# Designing a nanobody against a stress-response A/B barrel protein

The target is a stress-response A/B barrel domain-containing protein from the Terrabacteria group.

Target sequence: MLRHVVMFGWKPEVPAEKVREIEDAFRALPARIPQVAAFEWGTDVSVQGFSRGFTHCFVVSFASEADRDGYQAHPDHQAFIALSRPNVAQLLTFDYFTTT

Starting nanobody, numbered sequentially along its chain: QVQLVESGGGLVQAGGSLRLSCAASGLTSSIVGVGWFRQAPGKEREFVAAIDTDGKTEYADSVKGRFTISRDNSKNTQYLQMNSLKPEDTAVYYCAAKGVYRGPGSYYAYYWGQGTQVTVSS

Folding the sequences together gives this model.
Amino acid sequence: MLRHVVMFGWKPEVPAEKVREIEDAFRALPARIPQVAAFEWGTDVSVQGFSRGFTHCFVVSFASEADRDGYQAHPDHQAFIALSRPNVAQLLTFDYFTTT
Amino acid sequence: QVQLVESGGGLVQAGGSLRLSCAASGLTSSIVGVGWFRQAPGKEREFVAAIDTDGKTEYADSVKGRFTISRDNSKNTQYLQMNSLKPEDTAVYYCAAKGVYRGPGSYYAYYWGQGTQVTVSS
Repeated sequence: MLRHVVMFGWKPEVPAEKVREIEDAFRALPARIPQVAAFEWGTDVSVQGFSRGFTHCFVVSFASEADRDGYQAHPDHQAFIALSRPNVAQLLTFDYFTTT
Repeated sequence: QVQLVESGGGLVQAGGSLRLSCAASGLTSSIVGVGWFRQAPGKEREFVAAIDTDGKTEYADSVKGRFTISRDNSKNTQYLQMNSLKPEDTAVYYCAAKGVYRGPGSYYAYYWGQGTQVTVSS
């Protein structure tokens, strides 16, 4: 399984309503994009102070790299990028294979 | 609980056809789509075809024009018609159903069948 980890930190001026809109849009992708094999997300609850301004983490899982590439090219993913990217101050992505 | 049982696999000559069936039980309104994946020996499992609850279909580029996914909601069964088969289509084919888990954060995952072997001889 390939894990695609995405973390966001929002621009200071982005209102909470816009953040919720982006959350809902990302949560809609797994139902629309069949290459997504698993999906989970959450907001930061860490206590050590090392989150570096990131507040949101999404984990999108794929059966293969080809399926991840198909997800990234999917029109619904492109529409999500157009909605989310202007509001993002920081973006981190990290992809790894599980050893299951 | 969701159970998926594939049938219709077997040995076929290149250029031939097979029809895979997947009987599903335990499906709920939390299922958002069904599909097929395949895994050849020594390779990653890869997406083949899917159909959502609205009947919208998607296919991997490697099978477009040759494979057709369909479903019969009255029988909780989905089908994969595979035409113009090639040796590179040789794999274990897995039926899949995507469920929604409602917890503190929404999450999605596929339920998997046990797989059916398709072997295409040259």

All structures and binding outcomes here are computed from models of the complex, not measured.

## Lys98 to Leu, Gly105 to Arg, Ser106 to Gly

Each mutant is built on and compared with the working design, the best so far. In the binder's CDR3, Lys98 hydrogen-bonds to the backbone of target Pro30, Ile33 and Val36, Gly105 grazes target Trp41, and Ser106 hydrogen-bonds to target Arg27. What happens when all three change?

Prediction: The mutant ranks far lower, and the model cannot place it reliably. Losing the lysine and serine hydrogen bonds is a plausible cause, though the replacements cannot be separated.

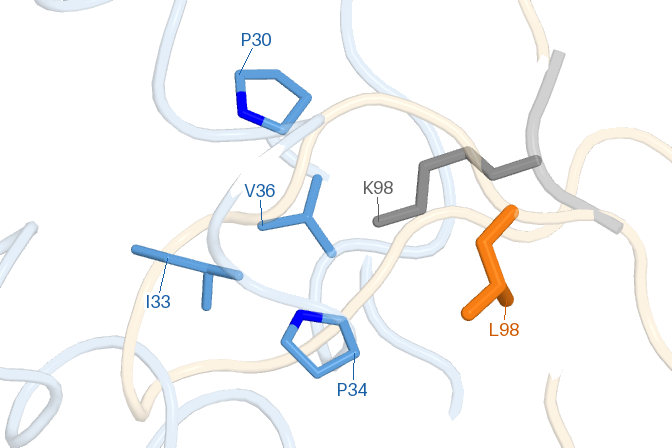
Lys98 to Leu, overlaid on the earlier complex near target Pro30, Ile33, Pro34 and Val36, with the old side chain gray, the new orange and the target blue. Throughout, dashed lines are the polar contacts of just the one model drawn; the text follows the consensus of the predictions, so the two can differ.

## Val34 to Thr, Ala109 to Tyr

Binder Val34, in CDR1, has no lasting target contact, while Ala109, in CDR3, brushes target Ala37 and Ala38. Does a larger ring gain anything here?

Prediction: Predicted affinity decreases. Thr34 stays off the target, Tyr109 still only brushes the alanines, and the backbone of binder Gly105 gains a hydrogen bond to target Trp41. These contacts do not explain the loss.

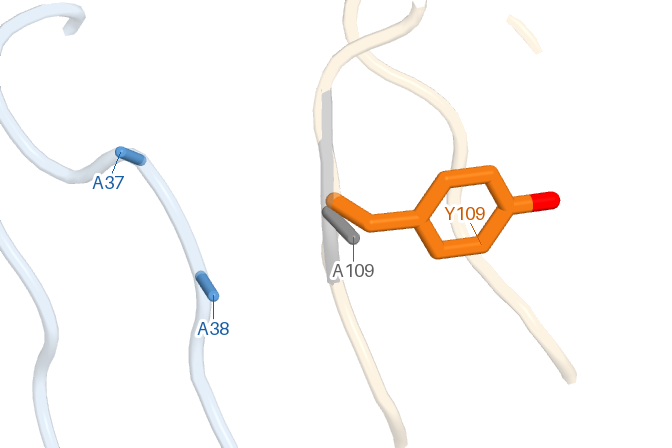
Ala109 to Tyr beside target Ala37 and Ala38.

## Tyr101 to Ser

Binder Tyr101 lies in CDR3 without any consistent target contact. Can shrinking it matter?

Prediction: The mutant ranks higher and becomes the working design. Ser101 makes no lasting contact either, so the benefit may be indirect, perhaps through the loop's shape.

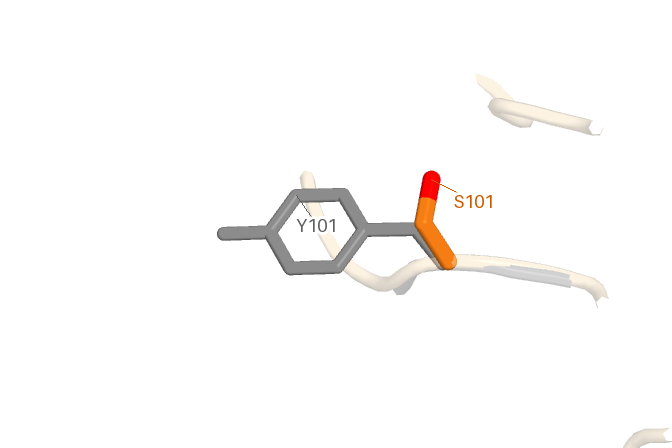
Tyr101 to Ser, with no target residue close enough to draw.

## Ser106 to Thr, Ala109 to Val

Binder Ser106 rests against target Arg27 and hydrogen-bonds to it, and binder Ala109 skims the target strand at Ala37 and Ala38. Is there room for branching at both?

Prediction: Predicted affinity falls sharply, with no dependable binding arrangement. Either branched side chain might crowd the interface or strain the loop.

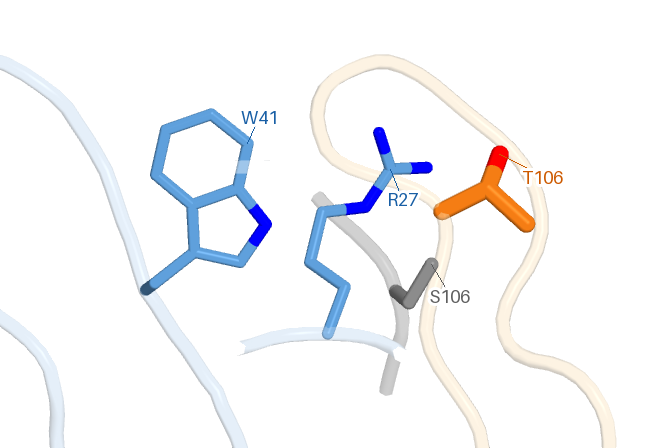
Ser106 to Thr near target Arg27 and Trp41.

## Val32 to Pro

Binder Val32, in CDR1, leans on Ala31 in a target helix. Can proline do the same job?

Prediction: This mutant ranks much worse. Pro32 still meets target Ala31, so the contacts offer no explanation. Proline's rigid backbone may distort CDR1.

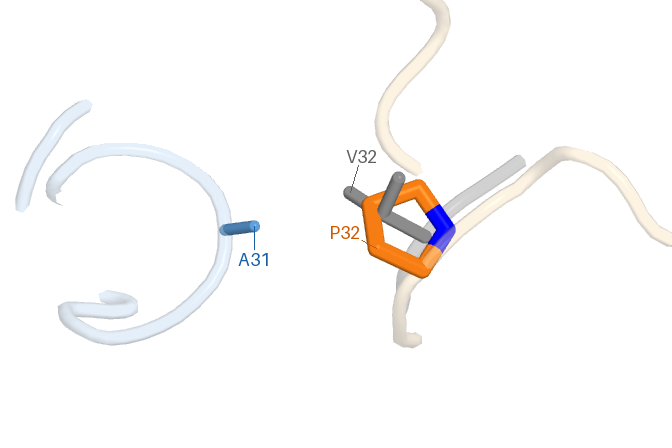
Val32 to Pro against target Ala31.

## Lys98 to Tyr, Pro104 to Thr, Gly105 to Tyr

Binder Lys98 bonds to the target backbone, Pro104 has no regular contact, and Gly105 lies at the edge of target Trp41. How does a more aromatic CDR3 fare?

Prediction: It ranks far lower, and its placement is uncertain. A tyrosine hydroxyl probably cannot replace lysine's charged amino group among the carbonyls, though the other replacements may also disturb the loop.

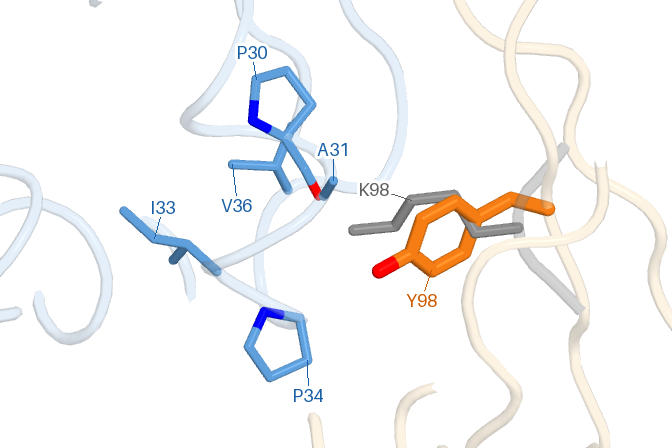
Lys98 to Tyr, overlaid on the earlier complex near target Pro30, Ala31, Ile33, Pro34 and Val36.

## Lys98 to Leu, Ser106 to Gly

Binder Lys98 reaches the backbone of target Pro30, Ile33 and Val36, and Ser106 engages target Arg27. What if these two change while Gly105 stays?

Prediction: Predicted affinity again decreases steeply, and no trustworthy complex emerges. The pair is damaging without Arg105, probably because neither new residue has a hydrogen-bonding side chain.

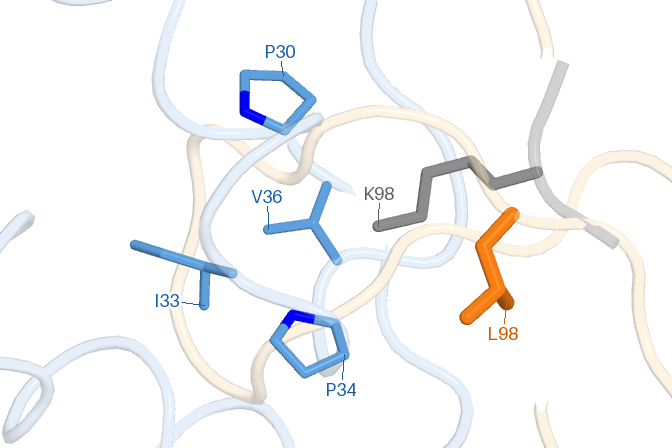
Lys98 to Leu, overlaid on the earlier complex beside target Pro30, Ile33, Pro34 and Val36.

## Lys98 to Glu, Gly105 to Leu, Tyr107 to Trp

Binder Lys98 faces target carbonyls, Gly105 grazes target Trp41, and Tyr107 lies against target Glu40. What do reversed charge and added bulk bring?

Prediction: The mutant ranks far worse and cannot be positioned with confidence. Glutamate would be expected to repel the carbonyl oxygens that attract lysine, although the bulkier residues may contribute.

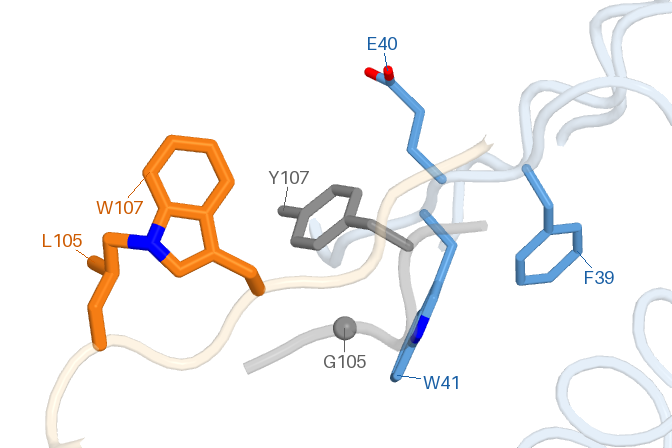
Tyr107 to Trp and Gly105 to Leu, overlaid on the earlier complex near target Phe39, Glu40 and Trp41.

## Thr28 to Ile, Ala109 to Glu

Binder Thr28, in CDR1, keeps no contact with the target, and Ala109 lightly meets target Ala37 and Ala38. Are these positions free to vary?

Prediction: Predicted affinity falls a long way, leaving the binding mode unresolved. The target alanines offer glutamate no charged partner, but Ile28 cannot be ruled out.

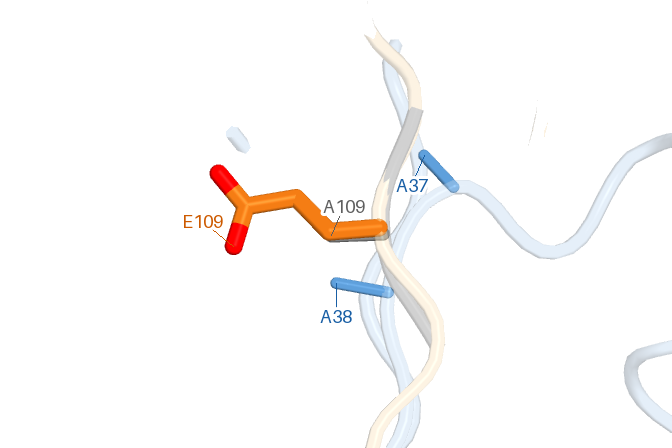
Ala109 to Glu beside target Ala37 and Ala38.

## Glu58 to Lys

Binder Glu58, in CDR2, rests on target Pro34 and hydrogen-bonds to target His74. Does the sign of its charge matter?

Prediction: The mutant ranks much lower, with no reliable fit. Lysine cannot accept a hydrogen bond from histidine, and its charge may sit poorly near target Arg32.

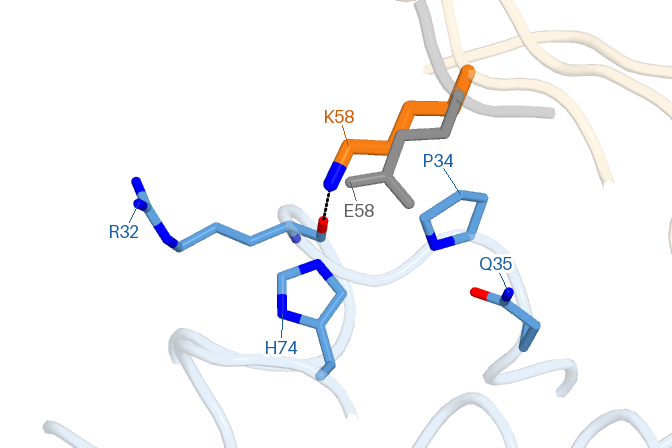
Glu58 to Lys near target Arg32, Pro34, Gln35 and His74.

## Glu58 to Leu, Tyr107 to Leu, Ala109 to Gly

Binder Glu58 contacts target Pro34 and His74, Tyr107 covers target Glu40, and Ala109 skims target Ala37 and Ala38. Will nonpolar replacements serve?

Prediction: Predicted affinity decreases greatly, and the model settles on no clear complex. Leu58 cannot hydrogen-bond to target His74 and Gly109 may loosen the loop, but no single cause is isolated.

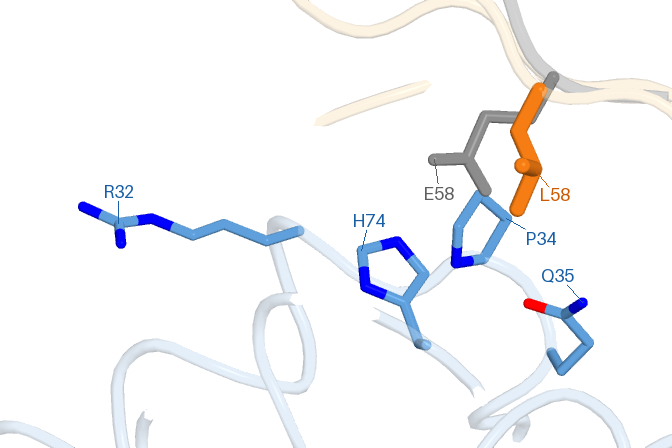
Glu58 to Leu near target Arg32, Pro34, Gln35 and His74.

## Val32 to Tyr, Tyr108 to Phe

Binder Val32 touches target Ala31. Binder Tyr108, in CDR3, lies against target Pro30 and Phe39 and pairs backbone to backbone with the latter. What follows from enlarging one and trimming the other?

Prediction: The mutant ranks far worse. Tyr32 still touches target Ala31, while Phe108 keeps the backbone pairing and rests on target Pro30 and Ala31. With so much preserved, the cause is unclear, though Tyr32 may be too bulky.

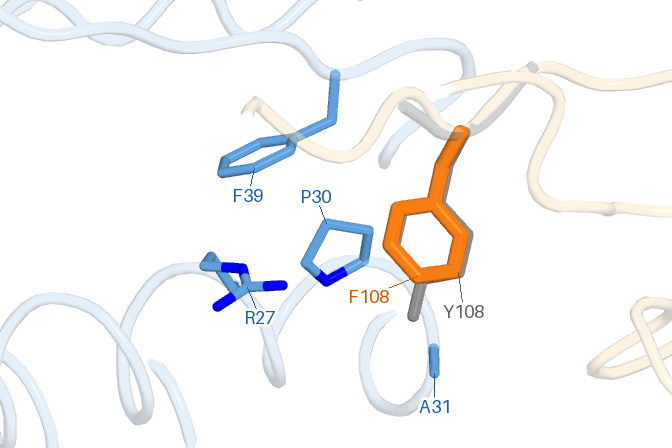
Tyr108 to Phe among target Arg27, Pro30, Ala31 and Phe39.

## Ala109 to Val

Binder Ala109 makes only glancing contact with target Ala37 and Ala38. What does valine do on its own?

Prediction: Predicted affinity falls steeply, and the binder loses its well-defined position. Valine alone could therefore account for the earlier result with Thr106. Branching close to the backbone may disturb the neighboring binder residues 108 and 110, which pair with the target strand.

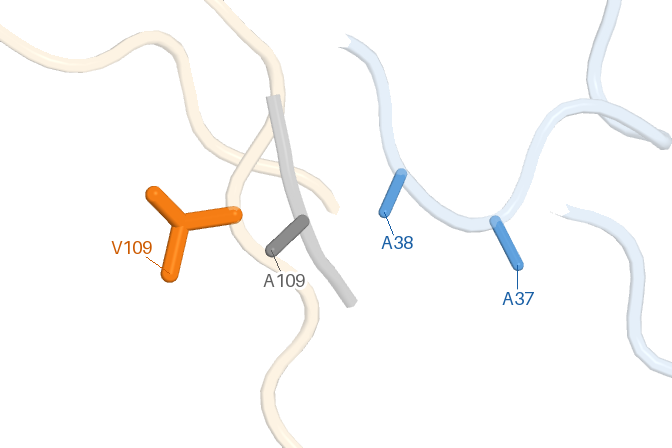
Ala109 to Val, overlaid on the earlier complex beside target Ala37 and Ala38.

## Glu58 to Gln, Tyr108 to Ala

Binder Glu58 contacts target Pro34 and His74, and Tyr108 contacts target Pro30 and Phe39. What happens without the charge and the ring?

Prediction: Predicted affinity rises, and both replacements enter the working design. Gln58 keeps the old contacts and adds a hydrogen bond to the backbone of target Arg32, plausibly because an amide can donate as well as accept. Ala108 still touches target Pro30 and pairs with the Phe39 backbone. The gain belongs to the pair.

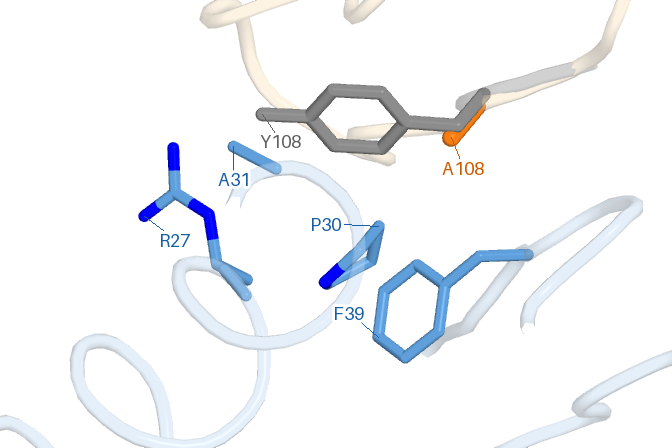
Tyr108 to Ala among target Arg27, Pro30, Ala31 and Phe39.

## Thr53 to Trp, Gln58 to Tyr, Tyr110 to Phe

In the binder's CDR2, Thr53 has no lasting contact and Gln58 bonds to target Arg32 and His74. Binder Tyr110, in CDR3, hydrogen-bonds to the backbone of target Pro34, rests on Ala37 and pairs with its backbone. Do these aromatic replacements suit the site?

Prediction: The mutant ranks far lower, with no convincing placement. Losing the amide at 58 or the hydroxyl at 110 could be responsible, as could tryptophan's bulk.

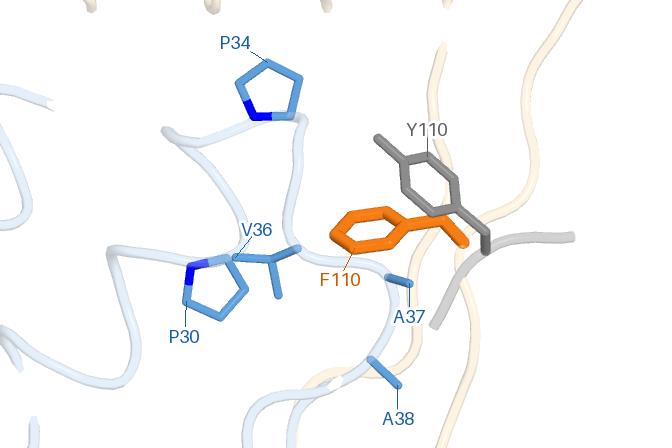
Tyr110 to Phe near target Pro30, Pro34, Val36, Ala37 and Ala38.

## Tyr107 to Phe

Binder Tyr107 lies against target Glu40. Does its hydroxyl matter?

Prediction: Predicted affinity is essentially unchanged, and the working design keeps tyrosine. Phe107 makes the same contact, suggesting that the ring suffices.

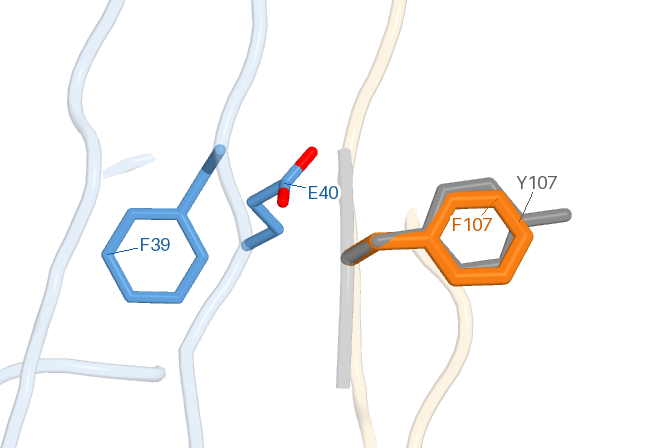
Tyr107 to Phe beside target Phe39 and Glu40.

## Gly105 to Ser, Ser106 to Thr, Ala108 to Tyr

Binder Gly105 grazes target Trp41, Ser106 engages target Arg27, and Ala108 meets target Pro30 and Phe39. How does the loop take three larger, hydroxyl-bearing residues?

Prediction: The mutant ranks better and becomes the working design. Ser105 hydrogen-bonds to the backbone of target Trp41, and Thr106 keeps the Arg27 contacts. The restored Tyr108 retains the backbone pairing, covers target Pro30, Ala31 and Phe39, and hydrogen-bonds to the Arg27 backbone. Added polar bonds and fuller packing probably help, though individual contributions are unknown.

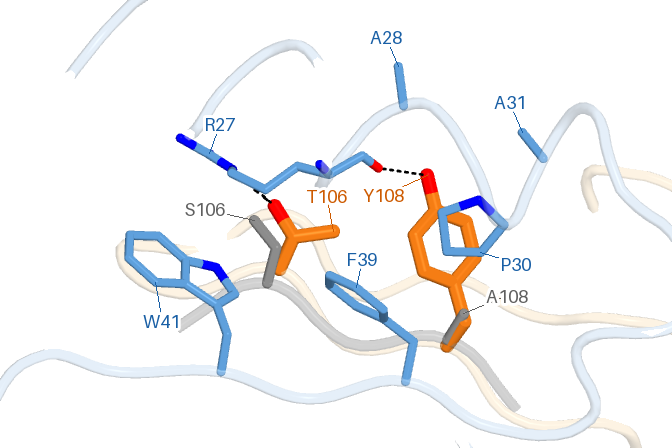
Ala108 to Tyr and Ser106 to Thr near target Arg27, Ala28, Pro30, Ala31, Phe39 and Trp41.

## Gln58 to Glu, Thr106 to Ser, Ala109 to Tyr

Binder Gln58 contacts target Arg32, Pro34 and His74, Thr106 engages target Arg27, and Ala109 borders the target strand. What do two reversions and a tyrosine produce?

Prediction: Predicted affinity decreases sharply, and the complex becomes uncertain. Glu58 and Ser106 both served in earlier designs, which casts suspicion on Tyr109, although undoing earlier changes may add to the loss.

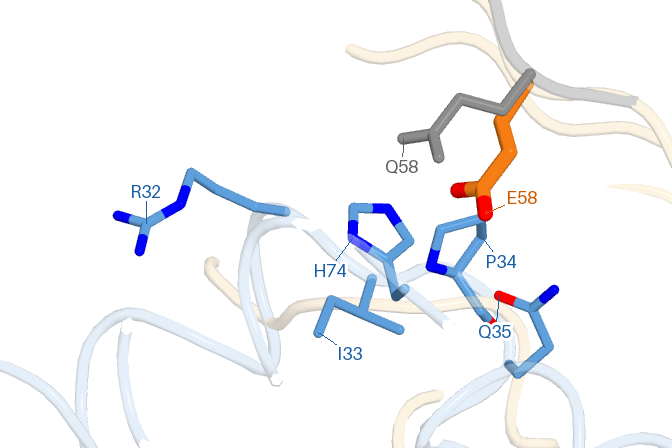
Gln58 to Glu, overlaid on the earlier complex near target Arg32, Ile33, Pro34, Gln35 and His74.

## Gln58 to Asp, Ser105 to Asn

Binder Gln58 rests on target Pro34 and bonds to Arg32 and His74, while binder Ser105 bonds to the backbone of target Trp41. Can other polar residues stand in?

Prediction: The mutant ranks much worse. Asn105 keeps the backbone bond and also leans on target Trp41, but Asp58 retains only the Pro34 contact. Aspartate's shorter reach is the likelier cause.

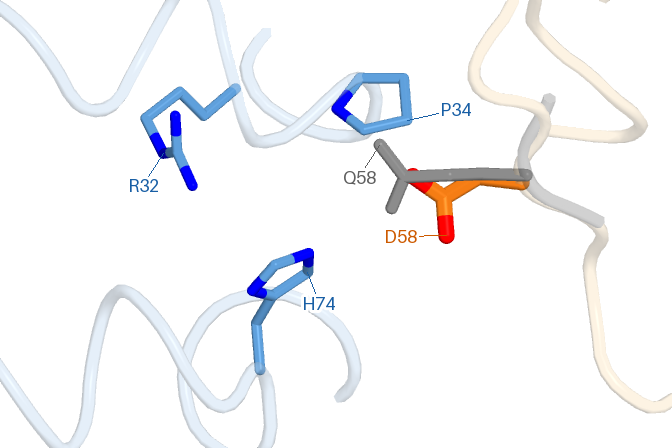
Gln58 to Asp near target Arg32, Pro34 and His74.

## The resulting design

The best design carries Glu58 to Gln, Tyr101 to Ser, Gly105 to Ser and Ser106 to Thr, with position 108 back to tyrosine. It ranks far higher than the start, and its interface is modelled with confidence.

Final sequence: QVQLVESGGGLVQAGGSLRLSCAASGLTSSIVGVGWFRQAPGKEREFVAAIDTDGKTQYADSVKGRFTISRDNSKNTQYLQMNSLKPEDTAVYYCAAKGVSRGPSTYYAYYWGQGTQVTVSS

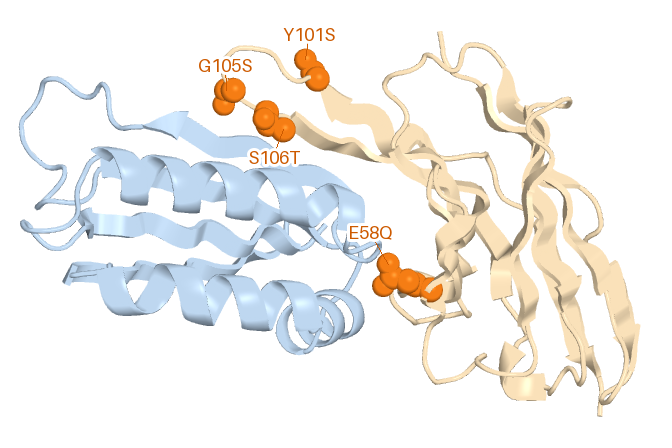
The final complex, with the target pale blue, the binder pale orange and side chains that differ from the start as orange spheres.

## What this target wants

The predictions favor a binder that hydrogen-bonds to the target's exposed backbone. In CDR3, that means lysine at 98 for the carbonyls of target Pro30, Ile33 and Val36, and tyrosines at 108 and 110 pairing with the target strand at Phe39 and Ala37. Small hydroxyl side chains suit 105 and 106, facing target Trp41 and Arg27. Serine is favored at 101, and either tyrosine or phenylalanine serves at 107.

In CDR2, glutamine at 58 is long enough to link target Arg32 and His74. Binder Val32, Phe47 and Ala50 supply nonpolar contact around target Ala31 and Pro34, while the framework residues Phe37, Glu44 and Arg45, never varied, meet target Ala63 and Ser64.

The clearest things to avoid are proline at 32, lysine at 58 and valine at 109, each damaging alone. Every mutant that replaces Lys98 or Ala109 ranks lower, mostly in combination with other replacements, so the predictions favor keeping both.